Researcher: The target is thioredoxin from Spirosoma, or possibly one domain of it.

Target sequence: MVTKLNYSKERKQEVLLPVLLCFMPVDAHQHLMVNNLMEQLQPKITGRIQVLKIEEIVHPGVAQSFSVNQLPCFVLVWQGIELWRQVGFPTGNLLELLEDCLAKTN

Starting minibinder: MSIIKKIVEAAKEAFDDISDLAKSEAGRQIALVAVRNLIRFVDDYFEEVEDDGDDDDEDEEDPEEYREELESVAKKMKTLLEELEELDRQ

The predicted pose of the binder on its target:
Amino acid sequence: MVTKLNYSKERKQEVLLPVLLCFMPVDAHQHLMVNNLMEQLQPKITGRIQVLKIEEIVHPGVAQSFSVNQLPCFVLVWQGIELWRQVGFPTGNLLELLEDCLAKTN
Amino acid sequence: MSIIKKIVEAAKEAFDDISDLAKSEAGRQIALVAVRNLIRFVDDYFEEVEDDGDDDDEDEEDPEEYREELESVAKKMKTLLEELEELDRQ
Repeated sequence: MVTKLNYSKERKQEVLLPVLLCFMPVDAHQHLMVNNLMEQLQPKITGRIQVLKIEEIVHPGVAQSFSVNQLPCFVLVWQGIELWRQVGFPTGNLLELLEDCLAKTN
Repeated sequence: MSIIKKIVEAAKEAFDDISDLAKSEAGRQIALVAVRNLIRFVDDYFEEVEDDGDDDDEDEEDPEEYREELESVAKKMKTLLEELEELDRQ
């Protein structure tokens, strides 16, 4: 029998990472631009923020559930709560925006 | 297409997508937010429709069937919400 680690008073929130939800644009050029942006961001956030990309064609219901009407759209979620969103391409330093948002939450 | 039929189809599609999303650990946080949003949307619809009860004697059959479908999807969404909230507490 494999015994799972069971911490009766441990809160799952202590081990959960924030998720940056990225609603990908359909246009091929914009899709590449967003992928390049995420590739530049990923080494700076590894282990701190998880990235989850949502393709409109594959999962349109997820975008509907977040009331996303314009692509791309970036949404930061932590502990089951939406903390921040940006509609369209970021106008500034995305990493700085995410770090500022998470610092205010802590 | 009638407005309730559009709502039922959208709710079913959204629920399927959210259920797929919930299969991964990262997706569970997103699914929790998404399913809460959907439940609120559906509940708001039911309260609005109750005030707009109109007795079109000849056409009641089709709207009633679609309302039953929406209630069924809403129950599935609430079940998923309970499962996600239980997993989040563990």

Modeller: Every structure and binding outcome here is computed, and nothing has been measured.

Researcher: What does valine in place of Ile30, in the binder's second helix, do?

Modeller: Predicted binding is stronger, so this mutant becomes the template. Isoleucine lies against the target's Val19, Leu21, Phe66 and Val77. Valine keeps all but Val77, and binder Gln29 gains contact with target Leu16. The smaller side chain may let the helix settle closer to this hydrophobic patch.

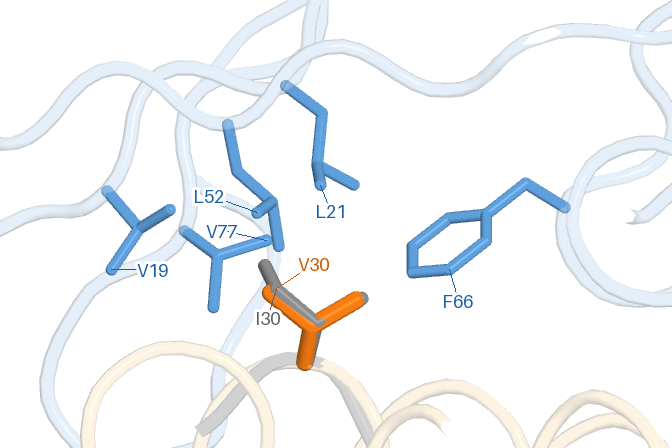
Valine in place of binder Ile30 near target Val19, Leu21 and Phe66, with the old side chain gray, the new one orange and target residues blue. These views use one predicted model apiece and draw its polar contacts as dashes; a bond that most other predictions lack is treated as absent in the text.

Researcher: And arginine in place of Asp17, in the first helix?

Modeller: It scores far below the template and is dropped. Aspartate rests against target His59 and Gly61 and hydrogen-bonds to the Gly61 backbone. With arginine, the complex has no reliable predicted arrangement. A long, positive side chain probably cannot replace a short hydrogen-bond acceptor here.

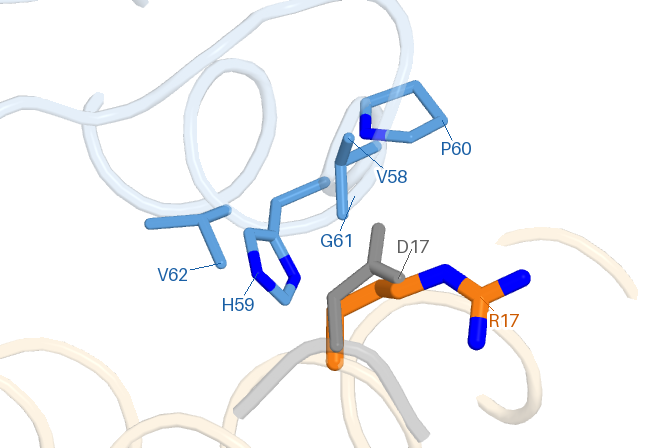
Arginine in place of binder Asp17, near target His59, Pro60 and Gly61.

Researcher: What about valine in place of both Ala14 and Asp17, with glutamine in place of the third helix's Arg89?

Modeller: This is expected to be a weaker binder, so the template stays. Val17 still meets target His59 but cannot make the hydrogen bond to Gly61. Val14 only grazes Gly61, where alanine sat snugly, and Gln89 loses a faint contact. Binder Glu13 picks up a bond to Gly61, but binder Leu21, Val30 and Ala34 all give up hydrophobic contacts. No single mutation can be blamed.

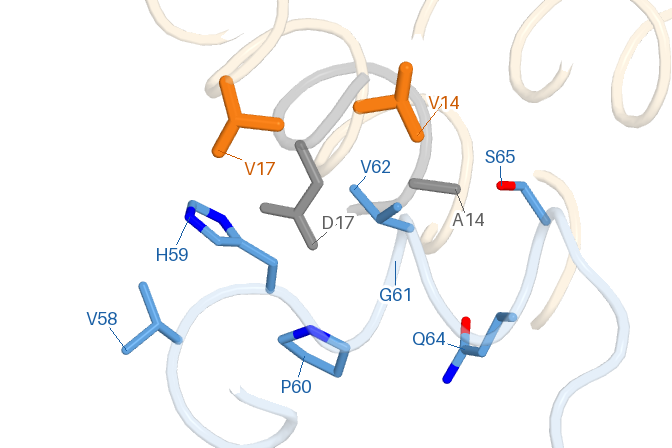
Valines in place of binder Ala14 and Asp17, near target His59, Gly61 and Val62.

Researcher: How does arginine in place of Leu38, in the second helix, fare?

Modeller: It scores above the template and is carried forward. Leucine has no lasting contact with the target, whereas arginine lies against target Ser65, which binder Phe41 now meets too. A long side chain with a polar tip plausibly suits this edge of the site.

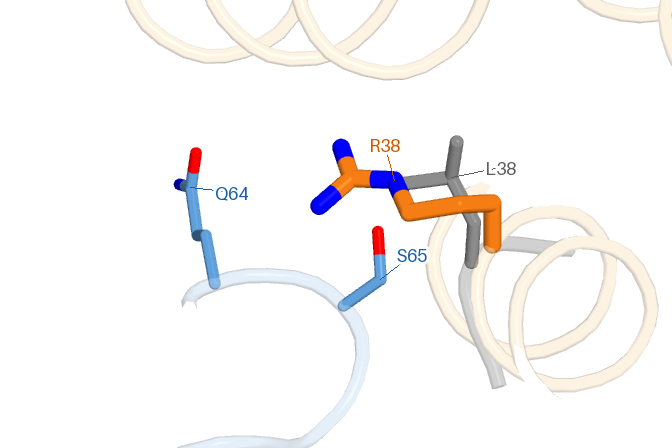
Arginine in place of binder Leu38, beside target Gln64 and Ser65.

Researcher: What happens with tryptophan in place of Val30?

Modeller: Predicted binding is far weaker, and valine stays. It nestles against target Val19, Leu21 and Phe66, while the tryptophan mutant cannot be placed on the target with confidence. Since valine also outperforms isoleucine, space here seems too tight for a large ring.

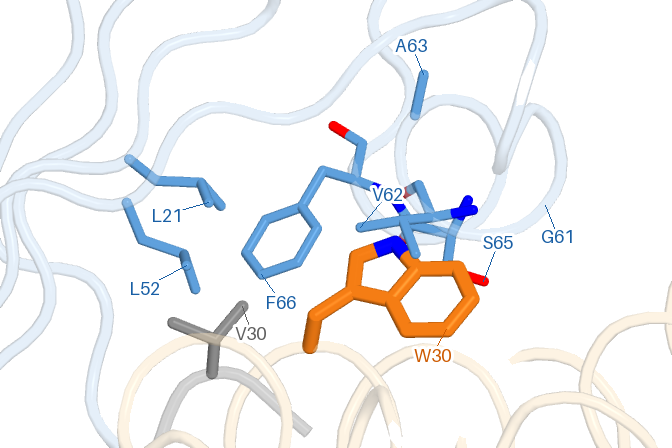
Tryptophan in place of binder Val30, laid onto the template's pose near target Leu21, Val62 and Phe66.

Researcher: And isoleucine in place of the binder's Leu21, in the first helix?

Modeller: That gives a stronger predicted binder and a new template. Leucine touches target Leu52 and Val62; isoleucine keeps Val62 and trades Leu52 for His59. Hydrogen bonds also form from binder Asp20 to His59 and from binder Glu25 to target Gln50. The side chains are the same size, so branching nearer the backbone may be what improves the fit.

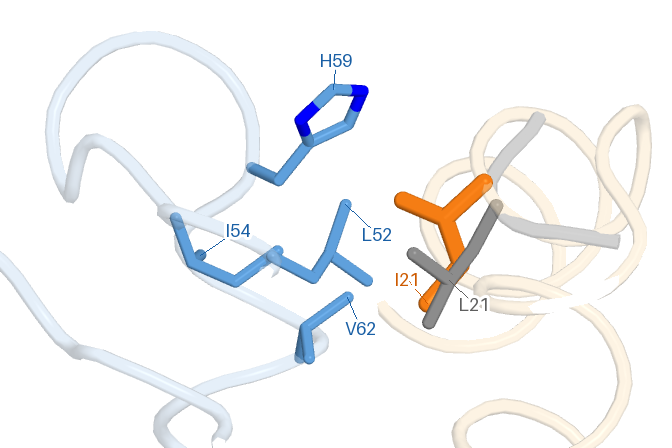
Isoleucine in place of binder Leu21, among target Leu52, His59 and Val62.

Researcher: What of glutamine in place of Lys23, in a loop, with isoleucine in place of Leu87 and methionine in place of Asp88, in the third helix?

Modeller: The mutant scores above the template, and all three mutations are kept. Binder positions 23 and 87 make no sustained target contact before or after. Asp88 only brushes target Lys12 and Leu16, while methionine settles against Leu16 and Gln79. Its flexible, nonpolar chain is a plausible contributor, though this mutant alone cannot assign credit.

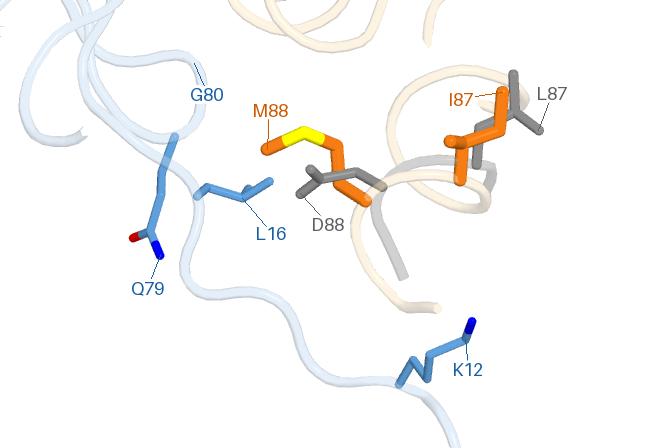
Methionine in place of binder Asp88 and isoleucine in place of Leu87, near target Leu16 and Gln79.

Researcher: How about glutamine in place of Arg36, in the second helix?

Modeller: Predicted binding is weaker, so arginine is retained. It donates a hydrogen bond to the backbone of target Gly80, a residue glutamine hardly reaches. Glutamine can donate too, but is probably too short.

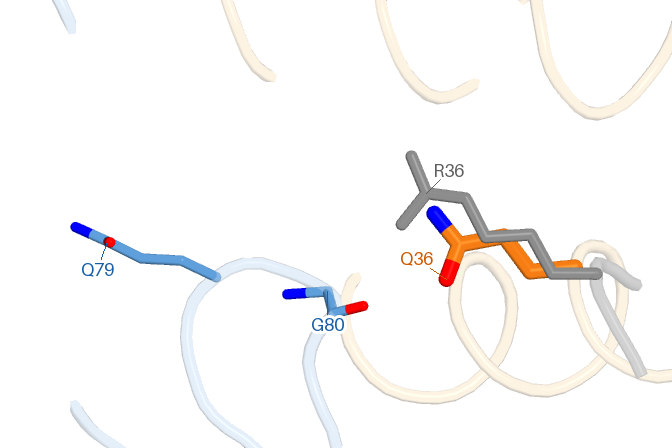
Glutamine in place of binder Arg36, near target Gln79 and Gly80.

Researcher: And methionine in place of Phe41, further along that helix?

Modeller: It scores about level with the template, which stands. Either side chain leans on target Ser65, and binder Arg38 switches from resting against that serine to hydrogen-bonding with it. An aromatic ring appears unnecessary here.

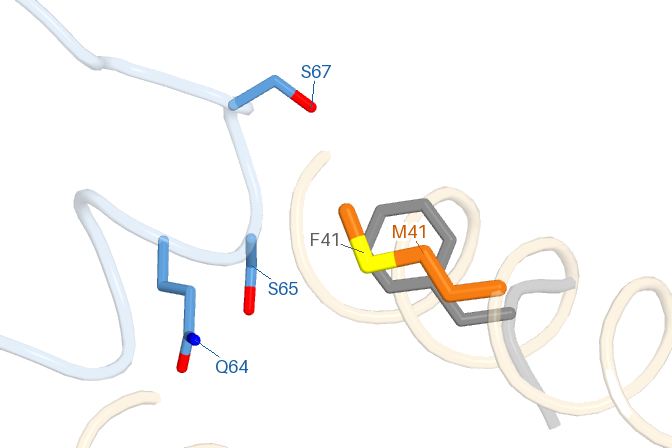
Methionine in place of binder Phe41, near target Ser65 and Ser67.

Researcher: What comes of valine in place of Ile21, proline in place of Met88 and histidine in place of Arg89?

Modeller: A much weaker binder is expected, and none is kept. Val21 holds target His59 but loses Val62. Pro88 meets target Tyr7 instead of Leu16 and Gln79, and His89 loses a marginal contact with target Arg11. Binder Glu25's bond to Gln50 also goes. Valine may be too short and proline may distort the third helix, but their effects cannot be separated.

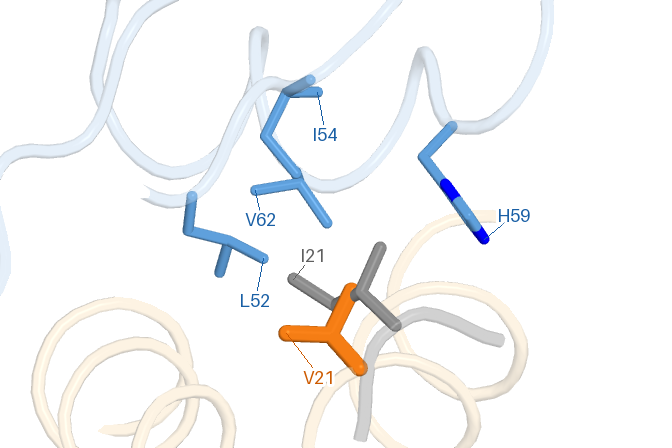
Valine in place of binder Ile21, near target His59 and Val62.

Researcher: What does glutamine in place of Ala10, in the first helix, do?

Modeller: Predicted binding is essentially unchanged, so alanine remains. Glutamine lies against target Gln64, which alanine only skims. An added contact at the rim evidently need not help.

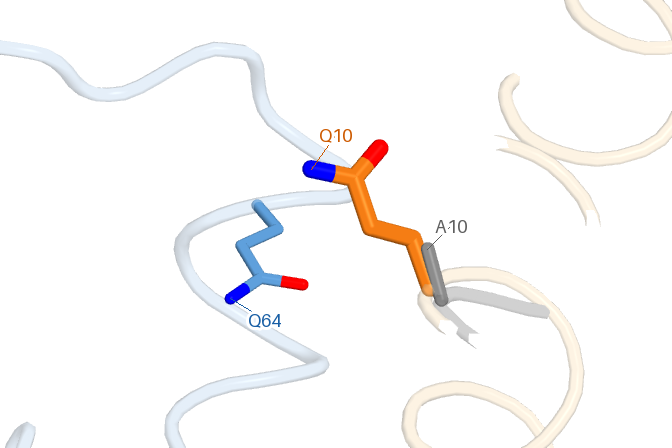
Glutamine in place of binder Ala10, beside target Gln64.

Researcher: And glutamate in place of Asp16, alanine in place of Glu25 and leucine in place of Met77, one in each helix?

Modeller: The mutant scores about the same and is not adopted. Binder positions 16 and 77 stay off the interface. Ala25 gives up glutamate's contact with target Leu16 and its bond to Gln50, just grazing Glu14. Meanwhile binder Glu13 meets target Pro60 and binder Arg38 bonds to Ser65. Either these compensate, or Glu25 contributes little.

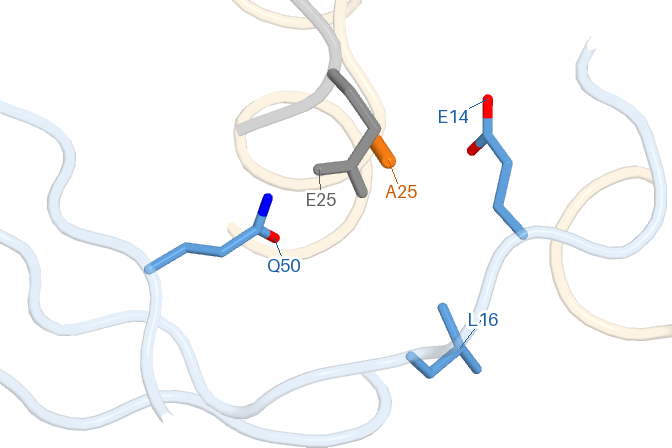
Alanine in place of binder Glu25, near target Glu14, Leu16 and Gln50.

Researcher: What about isoleucine in place of Ala10, aspartate in place of Glu25 and lysine in place of Arg36?

Modeller: This falls far below the template in predicted binding and is discarded. Ile10 only skims target Gln64, as alanine does, and Lys36 preserves the bond to Gly80. Asp25 loses Leu16 and Gln50, but so does alanine in the previous mutant, without penalty. The contacts do not explain so large a drop.

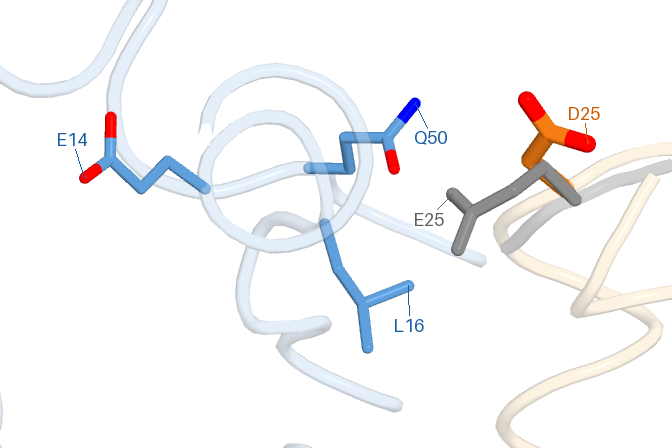
Aspartate in place of binder Glu25, near target Glu14, Leu16 and Gln50.

Researcher: And alanine in place of Glu25 on its own?

Modeller: There is no appreciable change in predicted binding, and the template holds. The contacts with target Leu16 and Gln50 vanish again, leaving a light touch on Glu14. They appear dispensable, perhaps because water can satisfy these polar groups equally well.

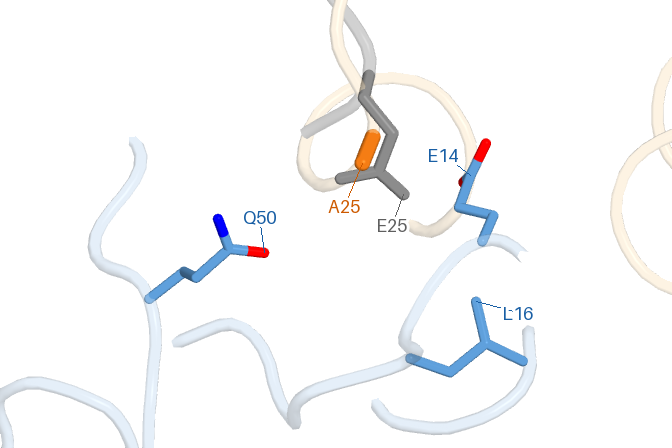
Alanine alone in place of binder Glu25, near target Leu16 and Gln50.

Researcher: What happens with aspartate back in place of Met88?

Modeller: Predicted binding is weaker, so methionine stays. Aspartate loses target Gln79 and scarcely reaches Leu16. This reversal isolates position 88 and supports a role for methionine in the earlier gain, probably by covering the leucine better than a short, charged group can.

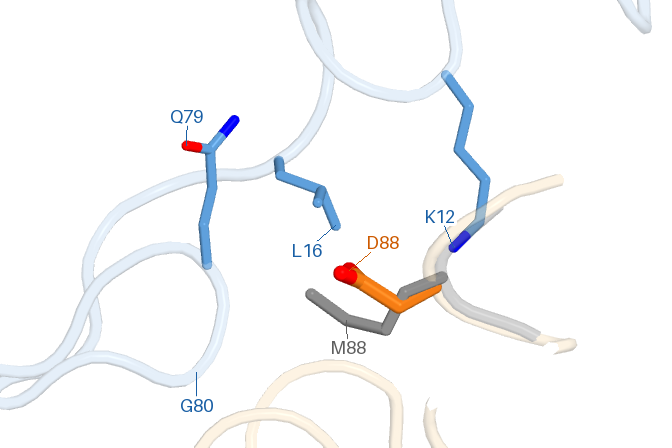
Aspartate in place of binder Met88, near target Leu16 and Gln79.

Researcher: How does isoleucine in place of Ala34, in the second helix, fare?

Modeller: It scores far below the template and is set aside. Alanine sits against target Phe66; isoleucine also reaches Val62 and Ser65. Although binder Asp17 gains Val62, binder Ala14 loses Gly61, and Ile21 loses His59 and Val62. The extra bulk seems to push the first helix out of position.

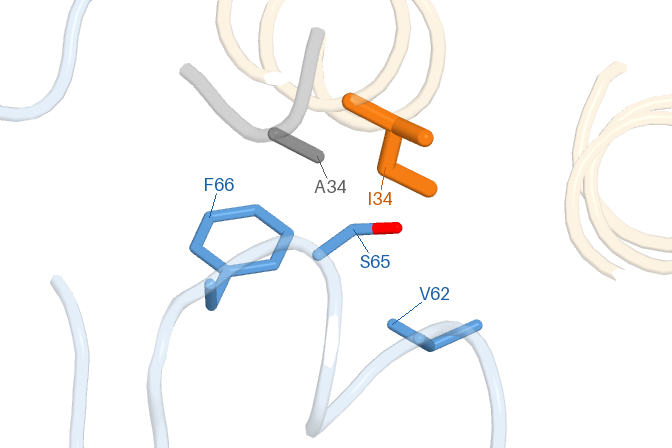
Isoleucine in place of binder Ala34, against target Val62, Ser65 and Phe66.

Researcher: And glutamate in place of Ala14, in the first helix?

Modeller: A weaker binder is predicted, so alanine is kept. Glutamate retains target Gly61 and adds Gln64, to which binder Glu13 now bonds, but binder Phe41 leaves Ser65. Fitting a larger, charged group so near the target's backbone may cost more than the new contacts repay.

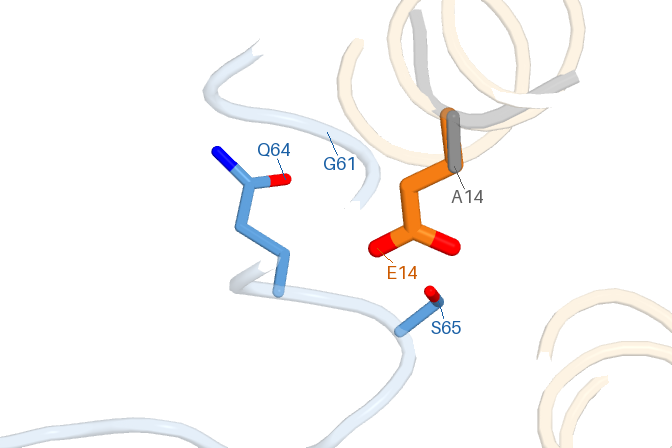
Glutamate in place of binder Ala14, near target Gly61, Gln64 and Ser65.

Researcher: Which design is best overall?

Modeller: The template carrying Ile21, Gln23, Val30, Arg38, Ile87 and Met88. It scores far above the start, with a confidently predicted interface.

Final sequence: MSIIKKIVEAAKEAFDDISDIAQSEAGRQVALVAVRNRIRFVDDYFEEVEDDGDDDDEDEEDPEEYREELESVAKKMKTLLEELEEIMRQ

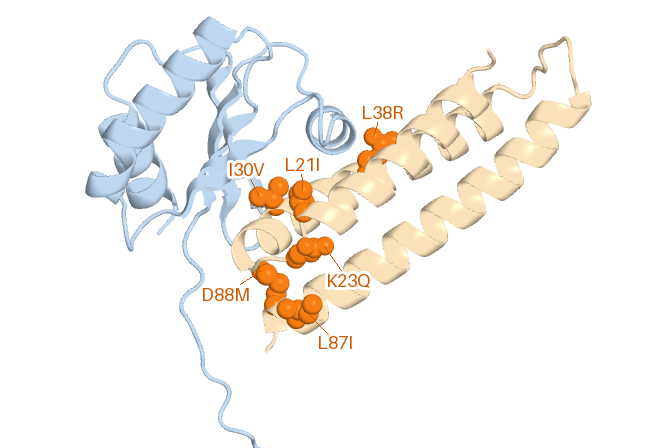
The final complex, with the target pale blue, the binder pale orange and side chains that differ from the start as orange spheres.

Researcher: What does this target want from a binder?

Modeller: The predictions favor compact nonpolar side chains at the center: binder Val30 against target Val19, Leu21 and Phe66, Ala34 against Phe66, Ile21 against His59 and Val62, and Ala14 against Gly61. Binder Gln29, Leu32, Val33 and Asn37 also line the interface, but their preferences are untested.

Around that center, they favor hydrogen bonds to the target's backbone, from the short, acidic Asp17 to Gly61 and the long Arg36 to Gly80. Arg38 suits the edge by target Ser65, and nonpolar Met88 suits target Leu16 and Gln79. Binder positions 10, 25 and 41 tolerate glutamine, alanine and methionine respectively. The predictions weigh against bulk at 30 or 34, glutamate at 14, arginine at 17, glutamine at 36 and aspartate at 88, and against extra contacts that displace the rest of the interface.